User: The target is a GGDEF domain-containing protein from unclassified Massilimicrobiota.

Target sequence: MYQTLGVKPSKSMLKLYEMIKKESHDEDLDIMEIQQELSRDEAYGAFLCEYGTFREIYTMQSRMMGRLGICSQLCLITILDHSQIEDQHSQKAIERMMTKVQDALLSGLRIGDVVCRLNVNQFVVLLPACHNDDAKSVMSRVLRKIKYSLNHTTLTIDFMVGEIMPKQ

Starting minibinder: MSIRDLPPEERRKKIAVFWDILLDLADGDVEAAAKYLPLPYSSEEPTEEEREEAREVLREVVERRRRAA

Predicted starting complex, target first:
């Protein structure tokens, strides 16, 4: 489900929303209607989706791109645990780091950017209308604090960037 | 530590994942995918050795996909 939280609602507003959603017989309220009211100030908030949706978004973006000369960037983010012991603690450490990375991506990337949790230790990210140097700069900025926090651990985060050819 | 510092077997696996995604998005168009060489991020320009490694991985990925077809 797509969720945009550009402007921070008060804690009481979020709590009320959760209560209403819980009491509505599991019918989903259209969060888009609520978010439309709040969307005026949203400059950040990437879209999280599964890979099938990721491909469809790319396909639609590609249809717009060929005659306009718009390039996009694909980023693959990898979390590695270099400990010699692969056990439940390592798996939990990777999962906790995946959650932190996801939160950083969703809050630090722009509306229109797309994030997909590819597997247990990797994200793939689409950055539409973005030059390669800009993509590298954005990813470095978004991940910097997390990478710094890992300096005394066995975990590392790295990324790769490639330009996507628009289809003609 | 970066993907560049991994043992070659591990590094090449990460590069292969990226190539698979690029080829998938290019509908299997190898020439289109190959124009934009994906490399691990670095503040320094990639070496020719690093570029050639990525090309070798692409060739391996293409061969693997061809055999599976």
């Amino acid at each position: 489900m797509y969720q945009t939280l550009g402007v921070k609602p008060s804690k009481s507003m979020l709590k009320l929303y959760e209560m209403i959603k819980k009491e509505s017989h599991d019918e989903d309220l259209d969060i888009m209607e609520i978010q439309q009211e709040l969307s005026r100030d949203e400059a950040y908030g990437a879209f999280l989706c599964e890979y099938g949706t990721f491909r469809e978004i790319y396909t639609m973006q590609s249809r717009m791109m060929g005659r306009l000369g718009i390039c996009s960037q694909l980023c693959l983010i990898t979390i590695l645990d270099h400990s010699q012991i692969e056990d439940q603690h390592s798996q939990k450490a990777i999962e906790r780091m995946m959650t932190k990375v996801q939160d950083a991506l969703l809050s630090g990337l722009r509306i229109g950017d797309v994030v997909c949790r590819l597997n247990v230790n990797q994200f793939v990210v689409l950055l539409p209308a973005c030059h390669n140097d800009d993509a590298k700069s954005v990813m470095s900025r978004v991940l910097r604090k997390i990478k710094y926090s890992l300096n005394h651990t066995t975990l590392t985060i790295d990324f790769m960037v490639g330009e996507i050819m628009p289809k003609q | 530590m970066s993907i560049r510092d991994l043992p070659p077997e591990e590094r090449r696996k990460k590069i292969a994942v990226f190539w698979d995604i690029l080829l998938d998005l290019a509908d299997g168009d190898v020439e289109a995918a190959a124009k934009y060489l994906p490399l691990p991020y670095s503040s320094e320009e990639p070496t020719e050795e690093e570029r050639e490694e990525a090309r070798e991985v692409l060739r391996e990925v293409v061969e693997r996909r061809r055999r599976a077809a």

Expert: All structures and outcomes here are computed predictions, not assay measurements.

User: In the first round, would the binder edits Ile3Leu and Arg4His together be considered affinity-maturing?

Expert: No, they erode predicted affinity, so the starting design stays. The binder's loop residue Ile3 rests against target Asp158 and Met160, with a backbone hydrogen bond to Asp158, while Arg4 has no stable contact. The variant cannot be placed reliably on the target, and neither edit can be blamed alone.

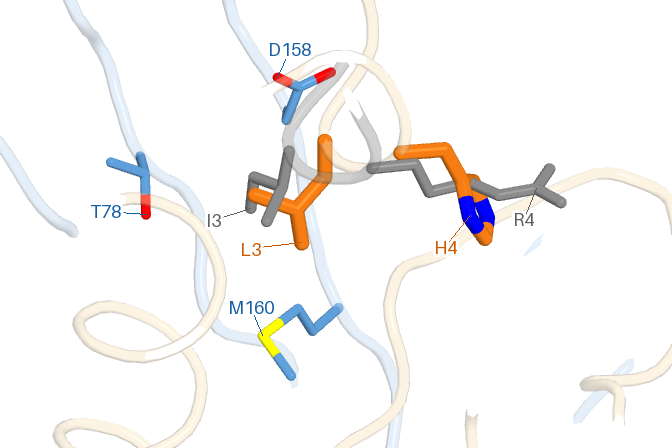
Ile3Leu and Arg4His near target Thr78, Asp158 and Met160, with old side chains gray, new ones orange and target residues blue. Only one of the repeated predictions is pictured each time, with dashes for its possible hydrogen bonds; the text goes by what most predictions agree on, which may be fewer bonds.

User: Which direction does predicted affinity move with Tyr36Val?

Expert: Upward, and the edit is kept. In this binder loop, tyrosine lies against target Glu163 and Met165, whereas valine meets Gly162 and Glu163. A compact side chain may fit more closely against that target strand.

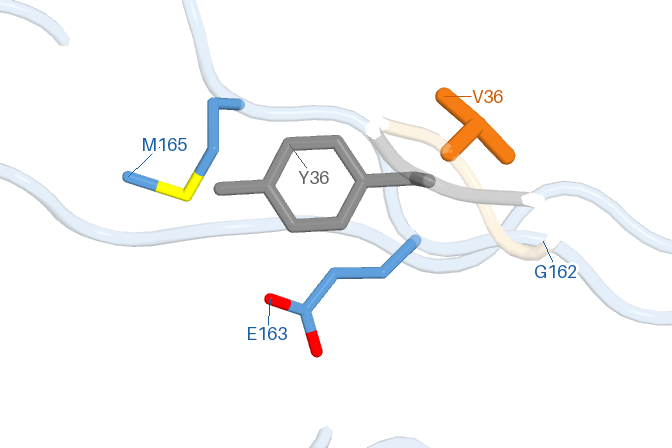
Tyr36Val with target Gly162, Glu163 and Met165.

User: Tell me what Glu45Trp does to predicted affinity.

Expert: It lowers it, so the edit is dropped. The binder's loop glutamate only grazes target Lys136, and tryptophan adds just glancing contact with Asn132 and Asp133. A large aromatic ring probably gains little on this polar edge.

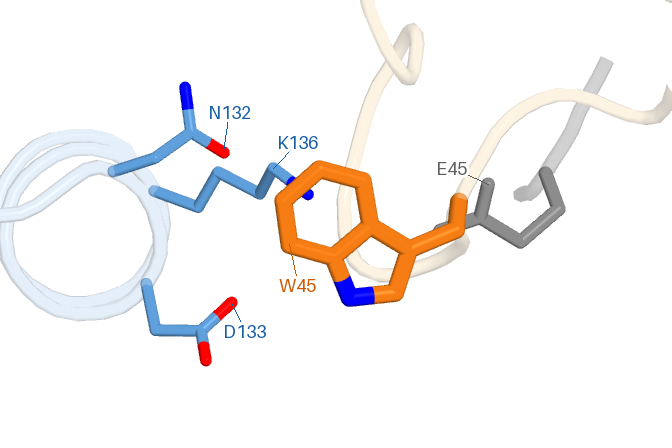
Glu45Trp with target Asn132, Asp133 and Lys136.

User: Characterise the binding outcome of Tyr41Glu.

Expert: Predicted binding is about unchanged, so tyrosine stays. It skims target Phe159 and Met160 from a binder loop. Glutamate forms a salt bridge with target Lys147, touches Phe159 and hydrogen-bonds to its backbone. Meanwhile, target Asp158 gains a salt bridge with binder Lys14 but loses its hydrogen bond to binder Ile3, which may offset the gains.

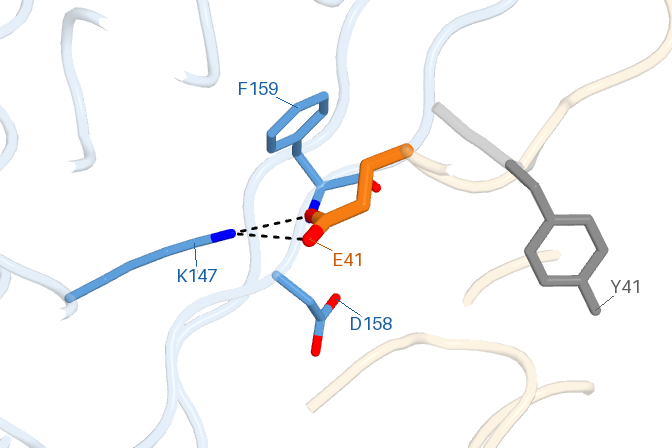
Tyr41Glu with target Lys147, Asp158 and Phe159, the old binder laid onto the new pose.

User: Should I prioritize Glu45Gln when choosing which binders to make?

Expert: There is no particular reason to, as expected binding is about the same, and it is not kept. Both side chains merely brush target Lys136, suggesting that the negative charge here matters little.

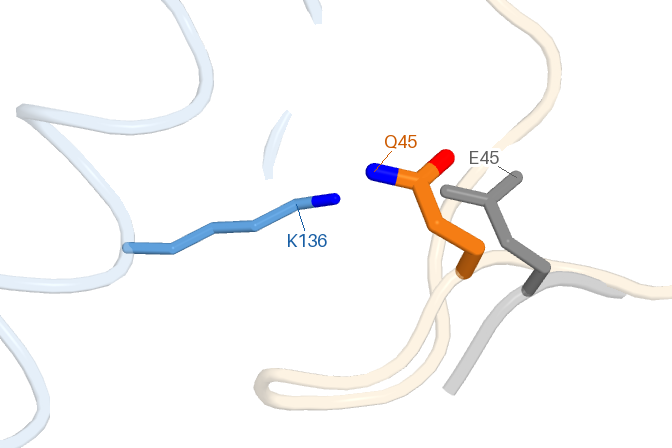
Glu45Gln with target Lys136.

User: Would Asp24Ile be considered an affinity-maturing change?

Expert: No, it severely erodes predicted affinity and is discarded. Asp24, on the binder's first helix, nestles against target Tyr51 and Arg55, making a hydrogen bond with the first and a salt bridge with the second. Isoleucine's side chain can make neither bond, which may explain why the variant has no dependable placement.

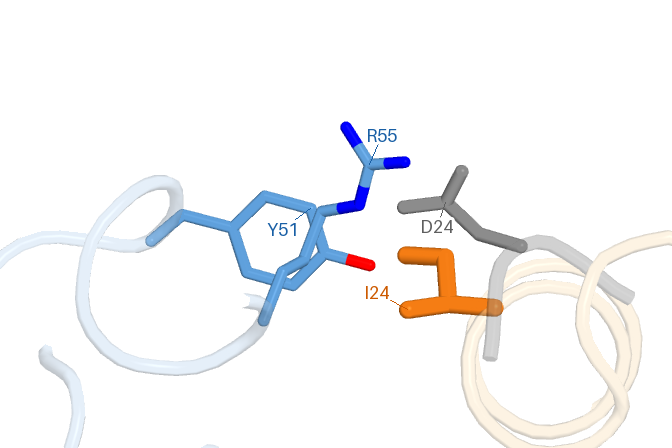
Asp24Ile with target Tyr51 and Arg55, the variant laid onto the earlier design's pose.

User: Which way does affinity move with Lys14Glu and Glu45Arg together?

Expert: Sharply downward in the prediction, so neither is kept. Lys14, on the binder's first helix, leans on target Thr78, while binder Glu45 hardly reaches target Lys136. With both charges reversed, no convincing bound arrangement emerges. Glu14 might repel target Asp158, and Arg45 might repel target Lys136, but this round cannot separate their effects.

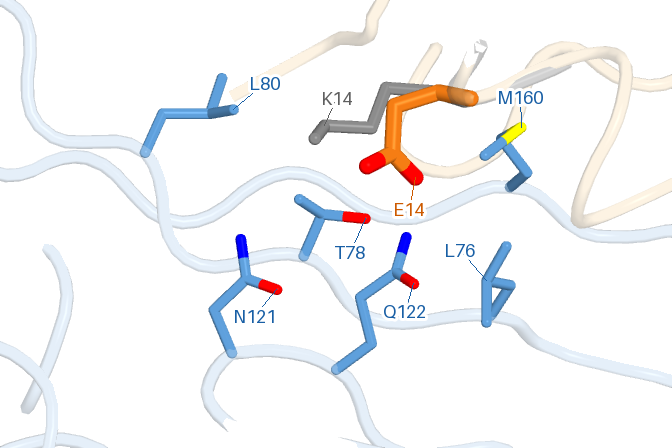
Lys14Glu with target residues including Leu76, Thr78 and Leu80, the variant laid onto the earlier design's pose.

User: Tell me what Ser42Asp does to affinity.

Expert: It leaves modelled affinity about unchanged, and serine stays. This binder loop serine lightly touches target Lys136, Asp158 and Phe159, whereas aspartate finds no steady partner. Target Asp158 again trades its bond with binder Ile3 for a salt bridge with binder Lys14, with no evident net benefit.

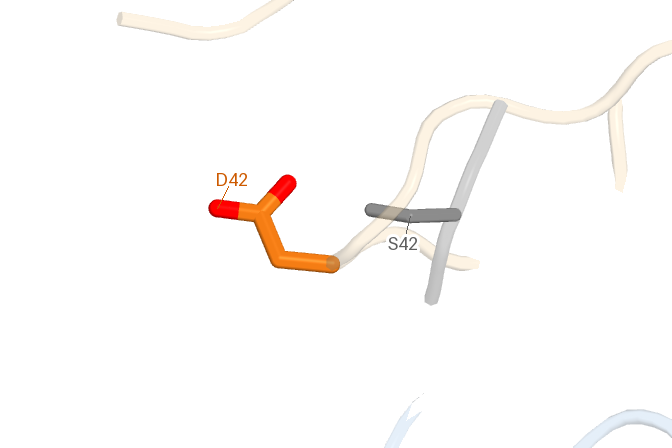
Ser42Asp, the old binder laid onto the new pose, with no target residue close enough to draw.

User: Characterise the binding outcome of Ala26Gln.

Expert: Predicted binding improves, and the edit joins Val36 in the best design so far. On the binder's first helix, alanine grazes target Lys167, while glutamine grazes Tyr58 and Ile164. Those faint contacts explain little, but binder Leu39 also gains a backbone-to-backbone hydrogen bond with target Val161, so the benefit may be indirect.

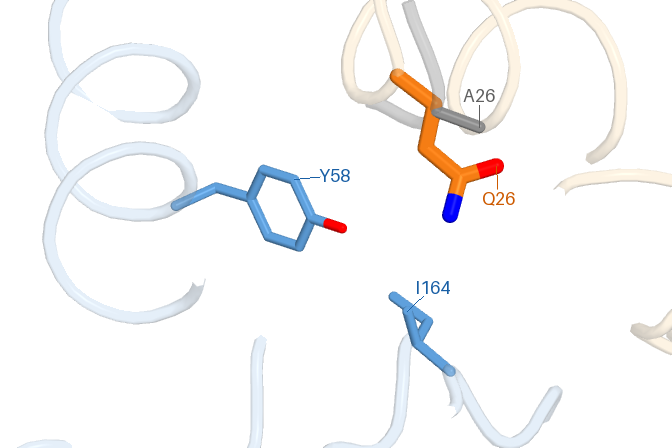
Ala26Gln with target Tyr58 and Ile164.

User: Should I prioritize Pro40Gly?

Expert: Not particularly, as computed binding holds level, and proline stays. It skims target Phe159 and Met160 from a binder loop, and the more flexible glycine also brushes Lys136 and Val161. Some added packing elsewhere may be cancelled by the loss of the binder's Asp24 salt bridge and Leu39 backbone bond.

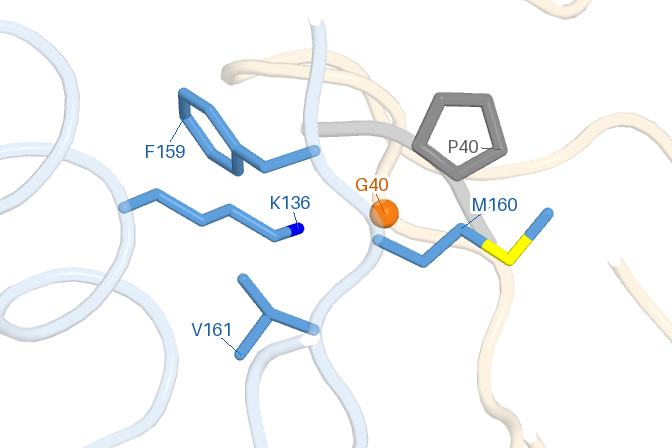
Pro40Gly with target Lys136, Phe159, Met160 and Val161.

User: Would Leu25Phe count as affinity-maturing?

Expert: No, it erodes expected affinity and is dropped. Leu25, on the binder's first helix, sits among target Phe54, Arg55, Tyr58 and Leu74. Phenylalanine keeps these and reaches Ile164, but the binder loses its Asp24 salt bridge and Leu39 backbone bond. The bulkier ring may push those groups out of position.

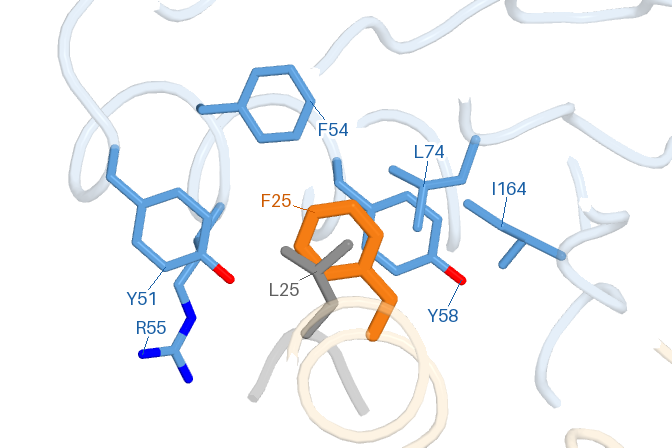
Leu25Phe with target Tyr51, Phe54, Arg55, Tyr58, Leu74 and Ile164.

User: Which direction does predicted affinity move with Tyr41Glu, now that the binder carries Gln26?

Expert: Upward, and it is carried forward. Tyrosine only grazes target Phe159, while glutamate settles against it and pairs with target Lys147. Binder Lys14 also gains a salt bridge with target Asp158. The same edit is neutral without Gln26, so its value appears to depend on the rest of the binder.

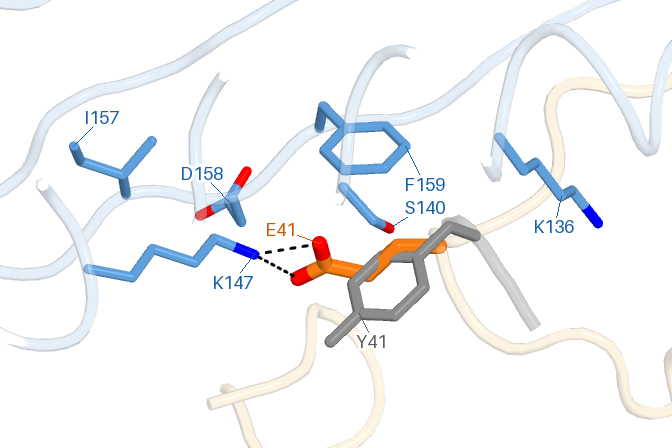
Tyr41Glu with target residues including Lys147, Asp158 and Phe159.

User: Tell me what Leu25Met does to affinity.

Expert: It lowers predicted affinity, so leucine stays. Methionine retains target Phe54, Arg55 and Tyr58 but exchanges Leu74 for Ile164. As with phenylalanine, binder Asp24 loses its salt bridge to target Arg55. Leucine's shape seems to matter here, beyond being hydrophobic.

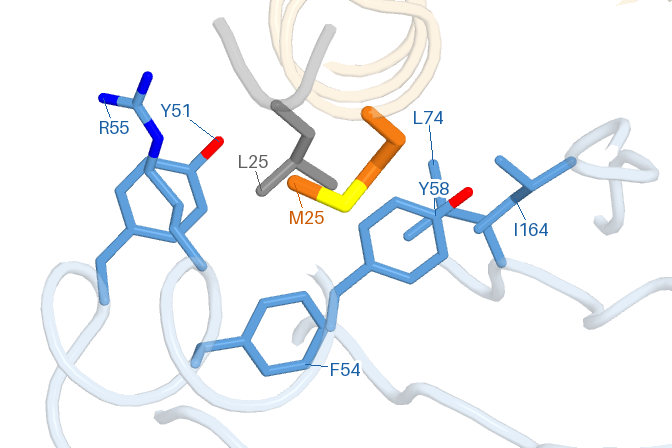
Leu25Met with target Tyr51, Phe54, Arg55, Tyr58, Leu74 and Ile164.

User: Characterise the binding outcome of Glu41Pro.

Expert: Modelled binding is impaired, and glutamate stays. Proline still touches target Phe159 but cannot pair with Lys147, and binder Lys14 loses its salt bridge to target Asp158. New hydrogen bonds from binder Ser2 and Ile3 to that aspartate apparently do not compensate.

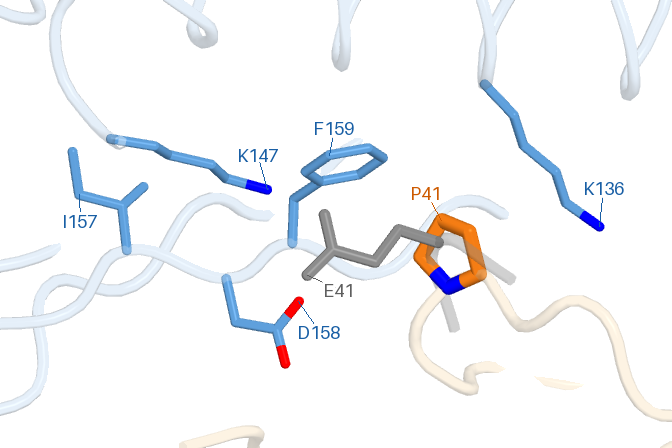
Glu41Pro with target residues including Lys147, Asp158 and Phe159.

User: Should I give Glu10Arg priority?

Expert: There is no clear reason to, since predicted binding is much the same, and it is not kept. Glu10, on the binder's first helix, brushes target Leu80 and His82. Arginine hydrogen-bonds to His82, but a bond to this target loop may be too exposed to add much.

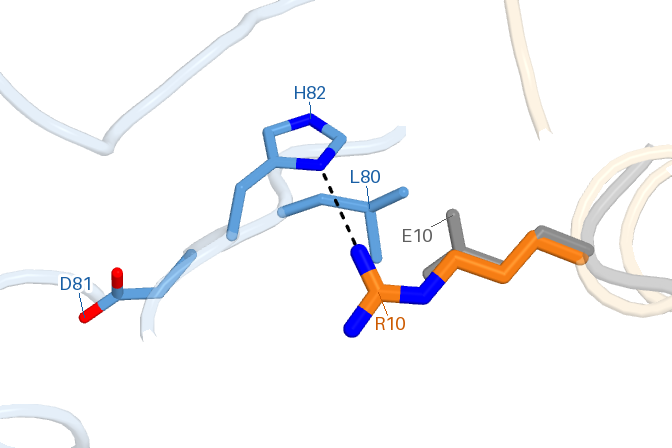
Glu10Arg with target Leu80, Asp81 and His82.

User: Would Glu10Ile and Pro40Gly together be considered affinity-maturing?

Expert: Yes, they mature predicted affinity, and both enter the best design so far. Binder Ile10 keeps a faint contact with target Leu80 and loses the one with His82. Gly40 replaces proline's light contacts with a backbone hydrogen bond to target Lys136, and binder Glu41 gains one to the backbone of target Phe159. A more flexible loop may settle better, but Pro40Gly alone is neutral in an earlier design, so neither edit can take sole credit.

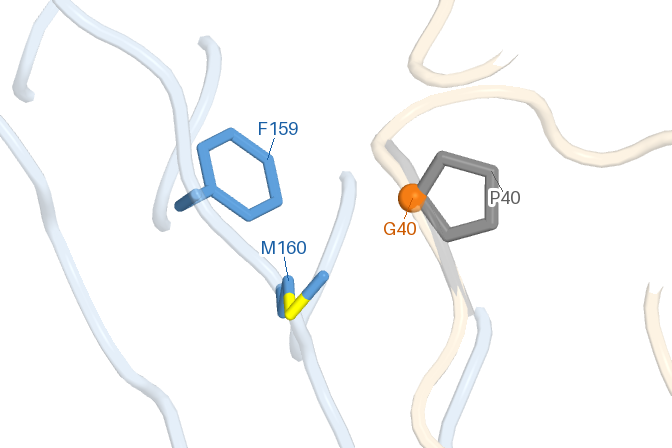
Pro40Gly with target Phe159 and Met160.

User: Which way does predicted affinity move with Ile3Val?

Expert: It stays roughly put, and isoleucine is retained. Both side chains rest on target Met160, and valine also touches Asp158. Either branched hydrophobic residue seems adequate in this binder loop.

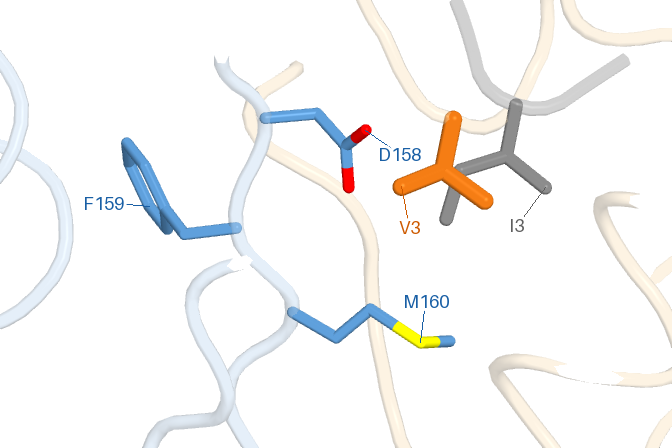
Ile3Val with target Asp158, Phe159 and Met160.

User: Tell me what Ser42Glu does to affinity.

Expert: It leaves computed affinity essentially unchanged, so serine stays. Both residues hydrogen-bond to target Lys136 through the binder's backbone, which probably explains why the side chain matters little.

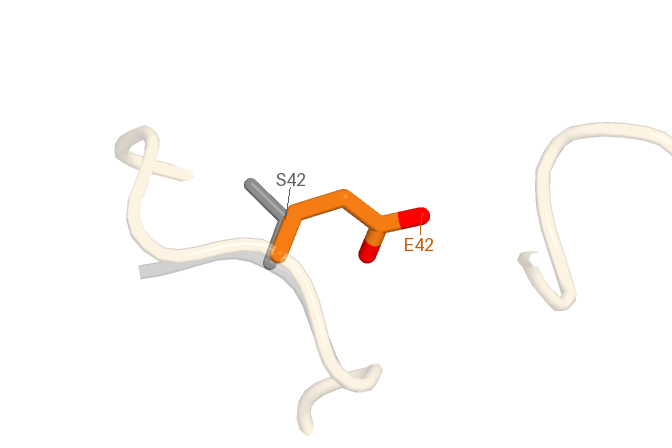
Ser42Glu, with no target residue close enough to draw.

User: Which design is best overall, and what does this target want from a binder?

Expert: The best carries Glu10Ile, Ala26Gln, Tyr36Val, Pro40Gly and Tyr41Glu. It is predicted to bind far better than the start, with a confidently modelled interface.

Final sequence: MSIRDLPPEIRRKKIAVFWDILLDLQDGDVEAAAKVLPLGESSEEPTEEEREEAREVLREVVERRRRAA

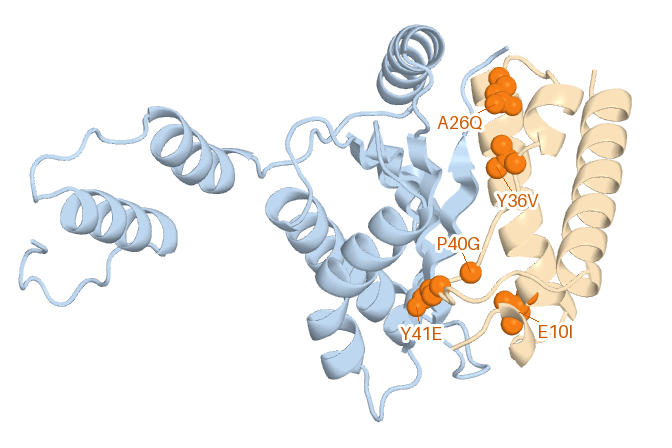
The whole final complex, with the target pale blue, the binder pale orange and side chains that differ from the start as orange spheres.

The predictions favor a binder helix with a hydrophobic face against the target's strands. Binder Val17, Phe18, Ile21 and Leu22 cover a patch including target Leu74, Leu76, Val124 and Met160, though no round tests them. On the same helix, leucine is preferred at 25, Asp24 bonds to target Tyr51 and Arg55, Lys14 pairs with target Asp158, and Gln26 ends up hydrogen-bonded to target Tyr58.

In the binder's loops, they favor isoleucine or valine at 3, a compact valine at 36 and, given Gln26, glutamate at 41 facing target Lys147. Backbone bonds link binder Leu39 to target Val161, and binder Gly40 and Ser42 to target Lys136, with Gly40 favored alongside Ile10. The side chain at 42 appears tolerant of change.

The predictions argue against isoleucine at binder position 24, phenylalanine or methionine at 25, proline at 41 and tryptophan at 45, as well as the pairs Ile3Leu with Arg4His and Lys14Glu with Glu45Arg.